# Editing a nanobody against a prealbumin-like fold protein

The target is a prealbumin-like fold domain-containing protein from Lactobacillales.

Target sequence: KTGSVVLNKTDGDTGKTLAGAVFDLYKKNGTKIASGLTTDAKGQIKVNDLKPGDYYFVETAAPAGYELNDSKLNFTVELQTTAKVATVSATNAEKTGSVVLNKTDSD

Starting nanobody (VHH): QLQLVESGGGLVQAGGSLRLSCTASGSVDDMGWFRQGPGKEREFVAVISRDESVIYYVDSVKGRFTISRDNAKNTLYLQMNSLKSEDTAVYYCAAWGLFGGIYTAYWGKGTRVTVSS

Predicted complex (target, then binder):
């Protein structure tokens, strides 16, 4: 009767898992289901006990050194699928700020 | 309800060391440290998985900070060496767990670290 979702958070260039990214979860109609969901050491957020329907995540804080990507990440919880766990992928790009040239950083 | 209690913060001169501790009231999965400096948003510092197979740090603390945990005591540690004024922040313990169907981070109240020059 209920389903679950796993969000997987990585660096968009390297594929490295990113802890510390913060998301809010909404129903499609904009009703907030949960806030402050933070990716763990494996870059994951997991939510169980979701009724069937359409949802989205929105990133509210990027990990340090990364640009925020607050795009809606849509997913659907379906009662009739054999897969009980929806999967959502999220990526961040590293910030590209002013260049500081430092010869010792090459090691 | 899960409780996390941090300790070990204080005033220290630059170049000094502090060791932070955080005890969880029950068994938890991954644990980590975050910090919030004056006028800044909370930032990730370090994380360690329950089986300790995944450990990583924000670049600015690599080589200076060491995260560890003692699962028998439900306690997380952060050894902070070679402290810099930039490390001044409230440090928050985070622990992940499944409660009420939601697997998410739970937070302590924080412990203040002030690094004076």
């Amino acid at each position: 009767k209920t389903g679950s979702v796993v969000l997987n958070k990585t660096d968009g260039d390297t594929g490295k898992t990113l802890a510390g990214a913060v998301f809010d979860l909404y129903k499609k109609n904009g009703t907030k289901i949960a806030s402050g969901l933070t990716t763990d050491a494996k870059g994951q957020i997991k939510v169980n006990d979701l009724k069937p329907g359409d949802y989205y995540f929105v990133e509210t804080a990027a990990p340090a050194g990364y640009e925020l990507n607050d795009s809606k990440l849509n997913f659907t919880v379906e009662l009739q699928t054999t897969a009980k766990v929806a999967t959502v992928s999220a990526t961040n790009a590293e910030k590209t700020g002013s260049v500081v040239l430092n010869k010792t950083d090459s090691d | 309800q899960l409780q996390l209690v941090e300790s070990g913060g204080g005033l220290v001169q630059a170049g000094g060391s502090l060791r932070l501790s955080c005890t969880a009231s029950g068994s938890v999965d991954d644990m980590g440290w975050f910090r919030q400096g004056p006028g800044k948003e909370r930032e990730f510092v370090a994380v360690i998985s329950r089986d300790e197979s995944v450990i990583y740090y924000v670049d600015s603390v690599k080589g200076r900070f060491t995260i560890s945990r003692d699962n028998a005591k439900n306690t997380l540690y952060l050894q902070m060496n070679s402290l810099k004024s930039e490390d001044t922040a409230v440090y928050y313990c985070a622990a992940w767990g499944l409660f009420g169907g939601i697997y998410t981070a739970y937070w302590g109240k924080g412990t203040r670290v002030t690094v004076s020059s």

Residues are numbered sequentially along each chain, not by an antibody scheme. All structures and outcomes here come from computation, and none from experiment.

The site spans target strand residues G20, L37 to D40, K46 and N48, along with loop residues A19 and A41. Binder G101 and Y103 form backbone-to-backbone hydrogen bonds with target N48 and K46, while binder W96 lies along target T38 to D40. Binder D30 sits beside target D40 and A41, and binder F34, F44 and Y56 cover target A19 and G20.

Each trial edits the parent sequence, meaning the best design so far, and is compared with it.

## Trial 1: Y56H + L98F

Binder Y56 rests on target A19 and hydrogen-bonds to its backbone, while binder L98 grazes target N48. The pair outperforms the start in silico and becomes the parent sequence.

H56 hydrogen-bonds to target T17, and F98 still only grazes N48. Target D40 loses both an unfavorable neighbor, binder D29, and a hydrogen bond from binder Y103. Either edit could account for the gain.

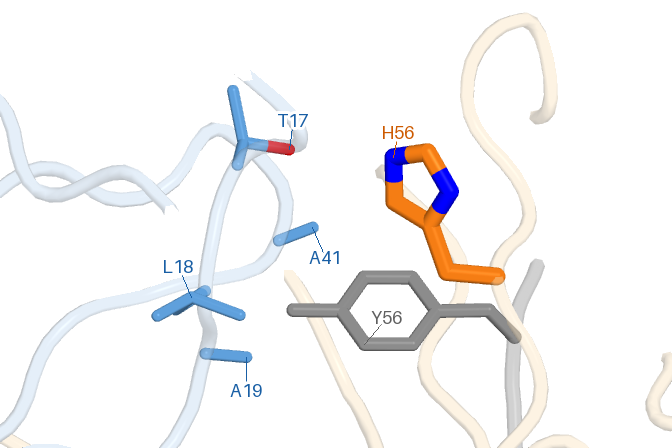
Y56H beside target T17, L18, A19 and A41, with the old side chain gray, the new one orange and target residues blue. These views use one predicted model apiece and draw its polar contacts as dashes; the text goes by what most predictions agree on, which may be fewer bonds.

## Trial 2: A105V

Binder A105 lightly contacts target T38. Valine leaves predicted affinity about unchanged, so the parent sequence stands.

The larger side chain does settle against T38, but the added contact apparently brings little net benefit.

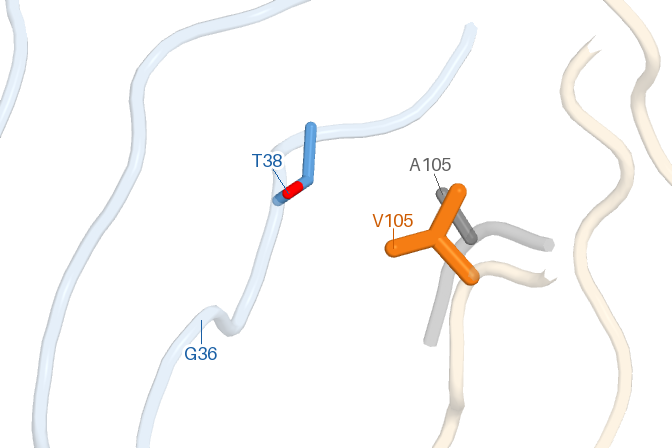
A105V with target G36 and T38.

## Trial 3: D30W

Binder D30 lies against target D40 and A41 and hydrogen-bonds to the A41 backbone, despite sharing a negative charge with D40. The tryptophan variant scores far below the parent sequence.

It has no reliable binding pose. Losing the hydrogen bond and adding a bulky ring probably cost more than relieving the repulsion saves.

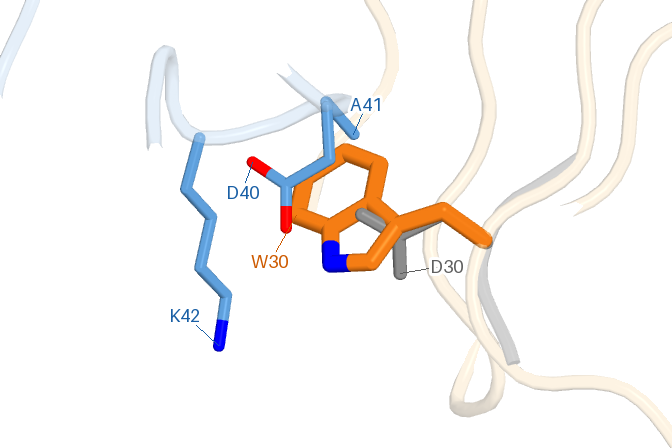
D30W overlaid on the parent sequence's pose, with target D40, A41 and K42.

## Trial 4: S49Y + Y103F

Binder S49 just reaches target A41, and binder Y103 lies across target D40 and K46, pairing with the K46 backbone. Predicted affinity falls sharply, and neither edit is kept.

The nanobody cannot be placed with confidence. Tyrosine at 49 may crowd the target loop, or the hydroxyl at 103 may matter; this trial cannot separate the two.

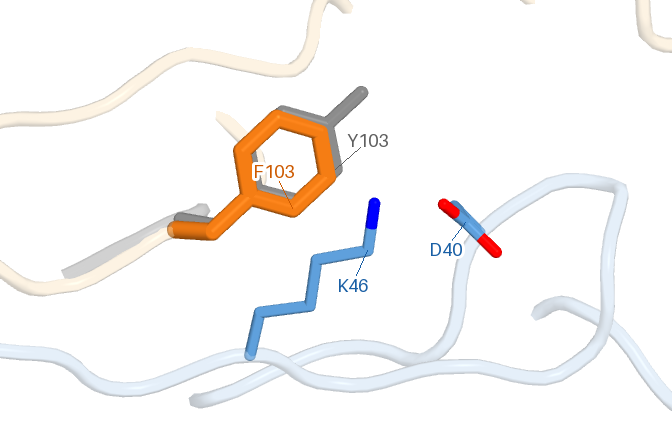
Y103F with target D40 and K46.

## Trial 5: F98H

Binder F98 makes only glancing contact with target N48. Histidine underperforms in silico and is set aside.

H98 touches N48 just as lightly, so the contacts do not explain the loss. The position may prefer a less polar ring.

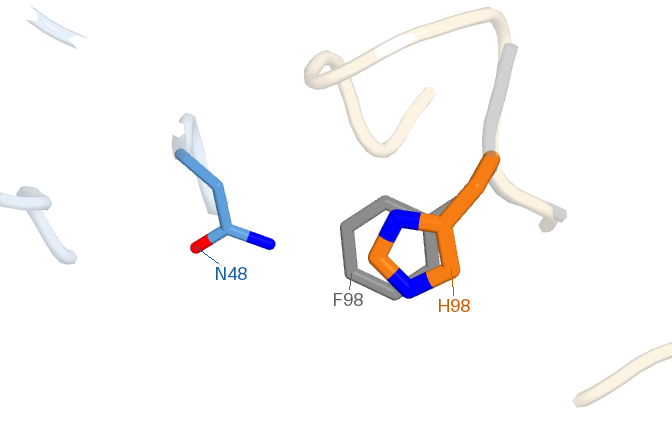
F98H beside target N48.

## Trial 6: H56Y + F98D

Binder H56 hydrogen-bonds to target T17, and binder F98 skims target N48. Together the edits are predicted to destabilize the complex, and both are dropped.

Y56 rests on target A19 without the T17 bond, while D98 gains a hydrogen bond to N48. A new bond need not be a net gain, since polar groups give up water to form it.

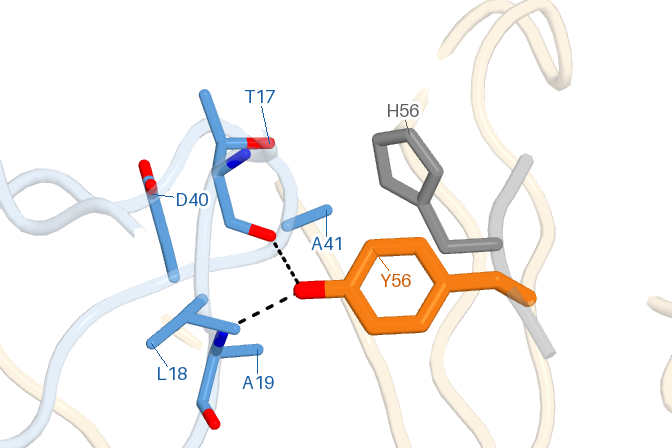
H56Y with target T17 to A19, D40 and A41.

## Trial 7: Y103A

Binder Y103 covers target D40 and K46 and bonds to the K46 backbone. Trimming it to alanine lowers predicted affinity, so tyrosine stays.

No dependable pose emerges. Alanine can still make backbone hydrogen bonds, which suggests that the lost side-chain packing matters in this parent sequence.

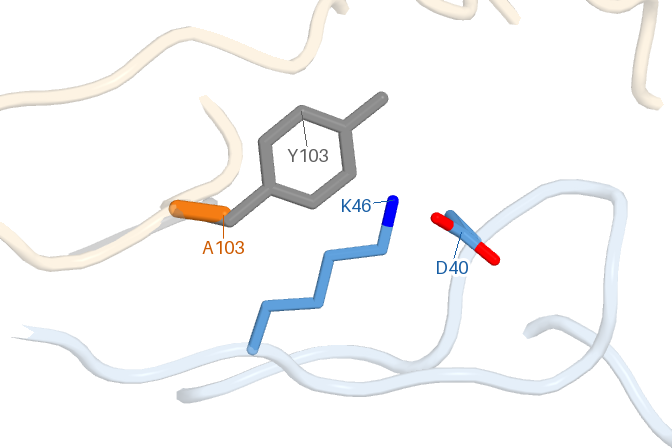
Y103A with target D40 and K46.

## Trial 8: V54Y + F99Y

Binder V54 sits against target A41 and K42, whereas binder F99 has no lasting target contact. This variant scores below the parent sequence and is discarded.

Y54 touches the same two residues and Y99 finds no steady partner, but binder H56 loses its bond to target T17. Extra bulk at 54 might disturb that neighbor, though neither edit is tested alone.

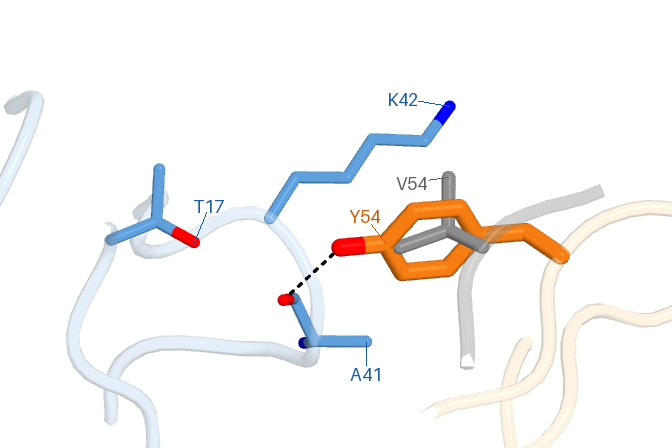
V54Y with target T17, A41 and K42.

## Trial 9: V54T + W96Y

Binder V54 contacts target A41 and K42. Binder W96 lies on target T39 and D40 and hydrogen-bonds to the target T38 backbone. Predicted affinity falls with these edits, leaving the parent sequence in place.

T54 keeps only A41. Y96 spans T38 to D40, with its hydrogen bond moved to the T39 backbone. Binder F34, F98 and T104 gain packing on target T38, N48 and L37, respectively, which apparently cannot replace what valine, tryptophan or both supply.

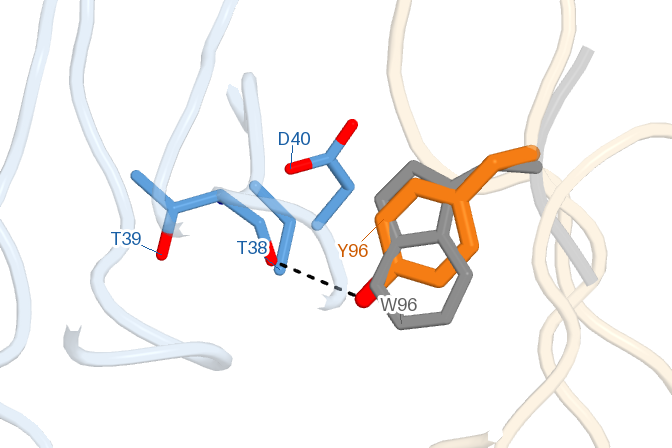
W96Y with target T38, T39 and D40.

## Trial 10: F98D

Binder F98, at the fringe of target N48, now changes to aspartate on its own. The variant underperforms in silico and is not retained.

D98 merely brushes N48, so the contacts offer no clear cause. As with histidine, reduced hydrophobicity is a plausible one.

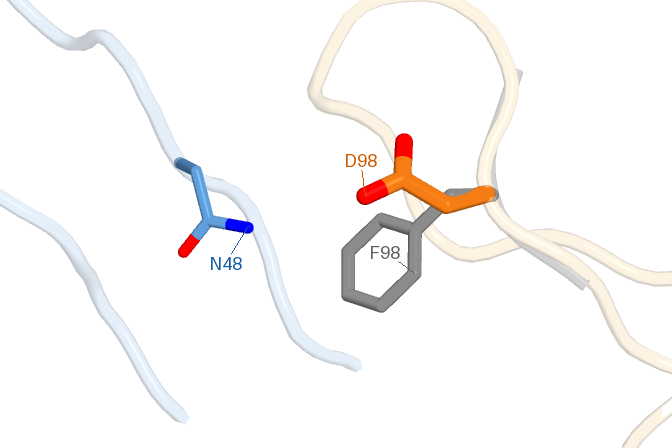
F98D beside target N48.

## Trial 11: S49T + Y103G

Binder S49 grazes target A41, and the ring of binder Y103 rests on target D40 and K46. The combination is predicted to stabilize the complex, and both edits enter the parent sequence.

T49 packs against target K42, and G103 keeps the backbone bond to K46. Binder E41 gains a salt bridge with target K95 and binder I102 reaches target A34, while binder V54 leaves target A41. Threonine's added methyl group may help, or glycine may allow a backbone adjustment that alanine does not.

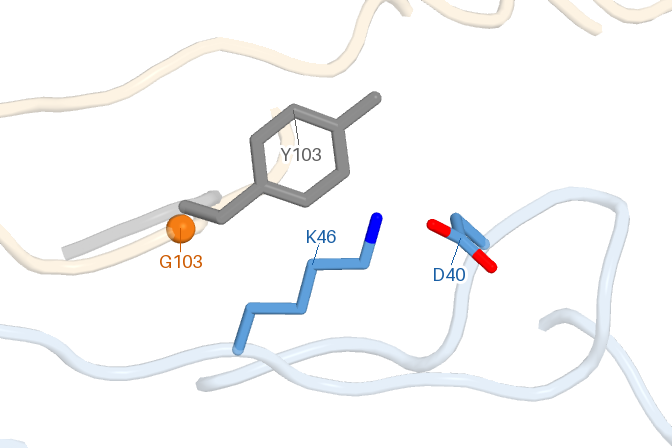
Y103G with target D40 and K46.

## Trial 12: D30A + G103E

Binder D30 touches target D40 and bonds to the target A41 backbone, while binder G103 pairs with the target K46 backbone. The result scores below the parent sequence, so neither edit carries forward.

A30 scarcely reaches A41, and binder I102 loses target A34. E103 adds packing on D40 and K46 and further bonding to the K46 backbone, but brings a negative charge near D40. That repulsion or the lost bond at 30 could be responsible.

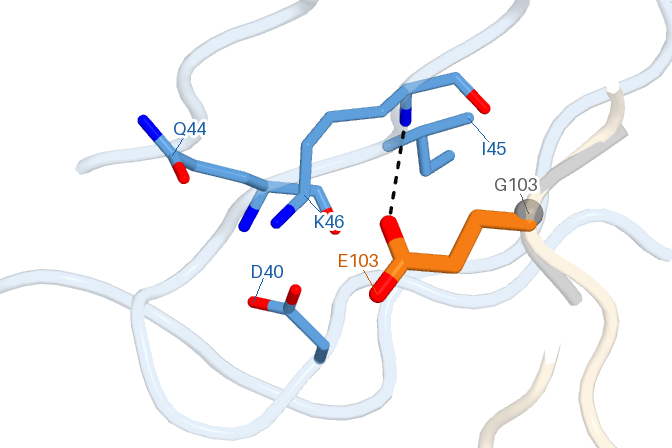
G103E with target D40, Q44, I45 and K46.

## Trial 13: H56Y

In the current parent sequence, binder H56 only brushes target T17 and A41. With tyrosine restored, predicted affinity falls steeply, so histidine remains.

Y56 hydrogen-bonds to the backbone of target T17 and A19, yet binder I102 loses its contact with target A34. The longer side chain may gain local bonds at the expense of fit elsewhere.

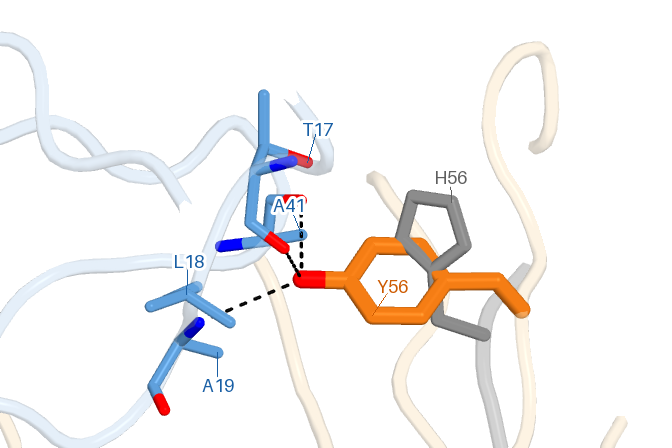
H56Y with target T17, L18, A19 and A41.

## Trial 14: D30H

Binder D30 holds the target A41 backbone next to the like-charged target D40. Histidine is predicted to destabilize the complex greatly and is rejected.

The pose is too uncertain to read contacts from. As with tryptophan, a ring seems a poor substitute for a compact hydrogen-bond acceptor.

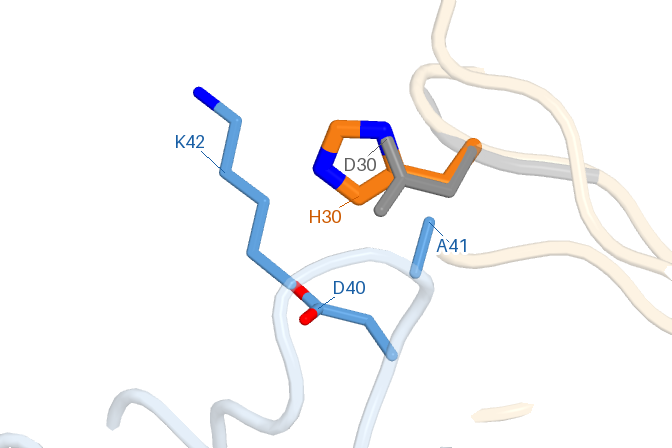
D30H overlaid on the parent sequence's pose, with target D40, A41 and K42.

## Trial 15: I102N

Binder I102 nestles against target A34, L37 and V47. Asparagine underperforms in silico by a wide margin, and isoleucine is kept.

The pose shifts, leaving N102 in faint contact with target N48. Binder E41 loses its salt bridge to target K95, binder F98 its packing on target K46, and binder G101 its backbone bond to N48. A polar amide probably cannot anchor the loop on this hydrophobic patch.

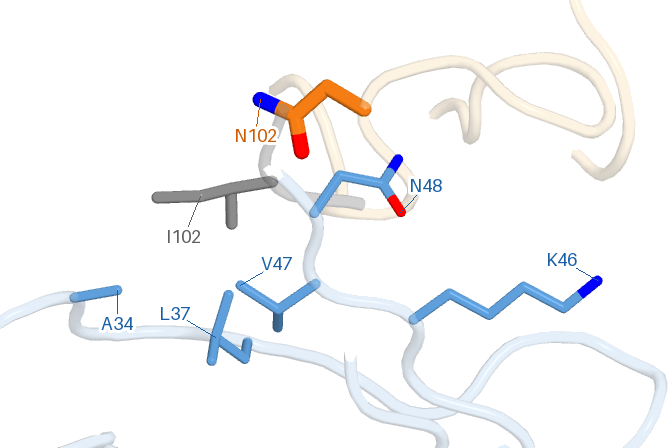
I102N with target A34, L37 and K46 to N48.

## Trial 16: D30G

This edit removes the side chain of binder D30, which contacts target D40 and A41. The variant scores far below the parent sequence and goes no further.

Again the placement is unreliable. Glycine adds no bulk, so crowding alone cannot explain the losses at this position, and aspartate's own interactions probably matter.

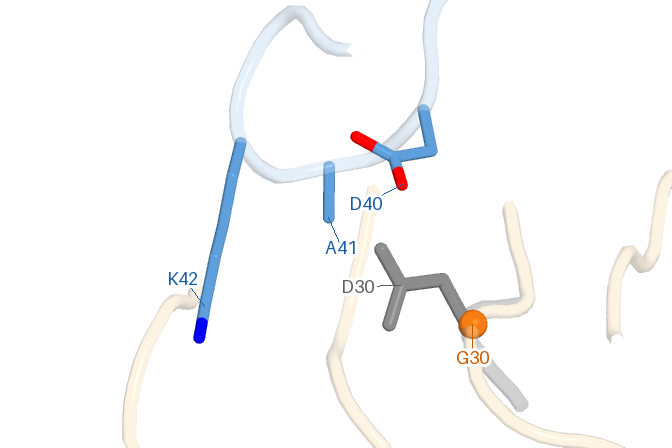
D30G overlaid on the parent sequence's pose, with target D40, A41 and K42.

## Trial 17: G97A

Binder G97 has no consistent contact with the target. Predicted affinity rises with alanine, which joins the parent sequence.

A97 has no steady partner either. Elsewhere, binder V54 gains packing on target K42, and binder T104 meets target L37 and bonds to the target G36 backbone, while binder I102 leaves target A34 and L37. The benefit appears indirect, perhaps because alanine restricts a flexible loop.

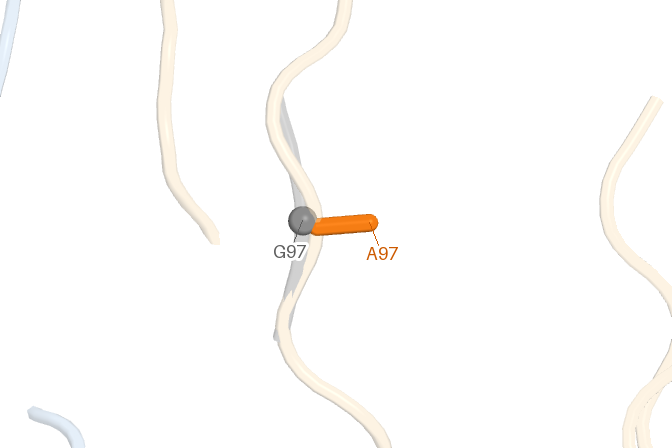
G97A, with no target residue near enough to draw.

## Trial 18: G103Q

Binder G103 meets the target through its backbone bond with K46. Glutamine outperforms it in silico and is carried into the parent sequence.

Q103 keeps that bond, lies against target D40 and K46, and hydrogen-bonds to D40 and the target Q44 backbone. Binder D30 gains packing on D40, although binder T104 loses its contacts with target G36, L37 and T38. Glutamine likely suits this spot because it has glutamate's reach but is neutral and can donate hydrogen bonds.

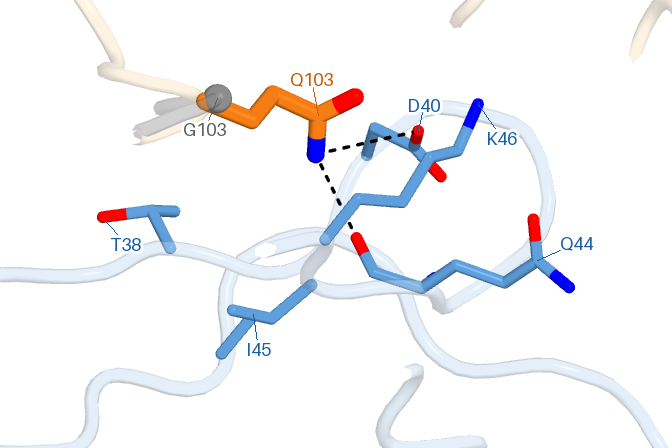
G103Q with target T38, D40 and Q44 to K46.

## Trial 19: F98S

Binder F98 now leans on target K46. With serine, predicted affinity falls a long way, so phenylalanine stays.

S98 has no stable target contact, and binder Q103 loses its packing on target D40 and its bond to the target Q44 backbone. The ring may both cover the hydrocarbon part of the lysine and brace the binder's loop.

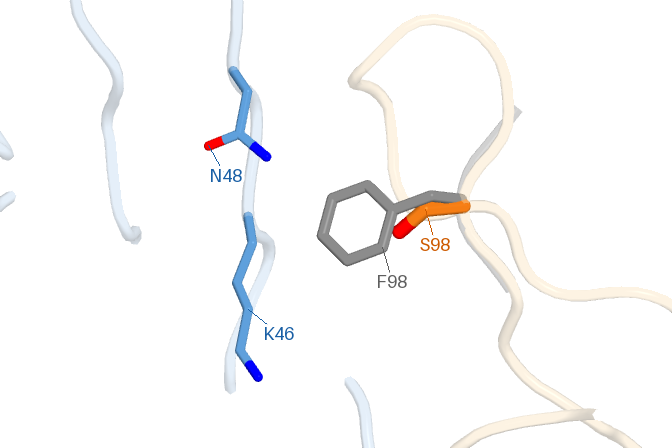
F98S with target K46 and N48.

## The resulting design

The best design comes from trial 18 and carries S49T + Y56H + G97A + L98F + Y103Q. It scores far above the start, and its interface is predicted with confidence.

Final sequence: QLQLVESGGGLVQAGGSLRLSCTASGSVDDMGWFRQGPGKEREFVAVITRDESVIHYVDSVKGRFTISRDNAKNTLYLQMNSLKSEDTAVYYCAAWAFFGGIQTAYWGKGTRVTVSS

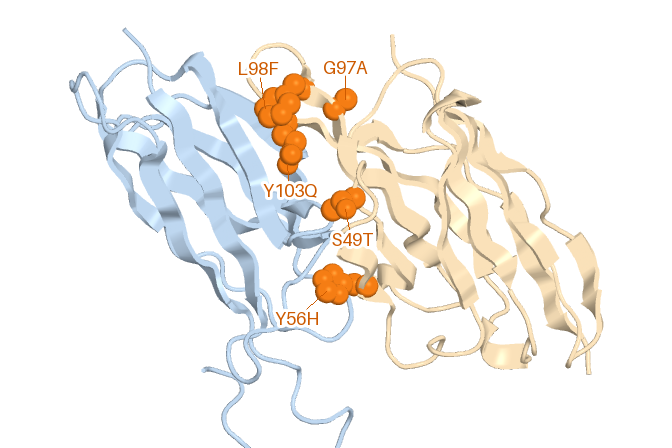
The final complex, with the target pale blue, the binder pale orange and side chains that differ from the start as orange spheres.

## What this target wants from a binder

The predictions favor an interface centered on target T38 to N48. At binder position 30 they favor aspartate, bonded to the target A41 backbone despite the nearby negative charge. At 103, neutral glutamine is preferred to glycine and links target D40 and Q44, while the backbones of binder 101 and 103 pair with the target strand. Binder W96 supplies a broad ring and a bond to the target T38 backbone.

Around these, the predictions favor hydrophobic side chains in the binder's loop, phenylalanine at 98 and isoleucine at 102, with alanine over glycine at 97. Histidine is preferred to tyrosine at 56. Compact binder T49 and V54 fit against target K42, though the evidence for them and for W96 comes from paired edits. Binder F34, F44 and V47 add packing, and binder E41 a salt bridge to target K95, but these go untested.

The edits to avoid, by these predictions, are replacing binder D30, making 98 or 102 polar, and restoring tyrosine at 56. Large rings at 49 or 54 and an acid at 103 are also suspect, with less certainty.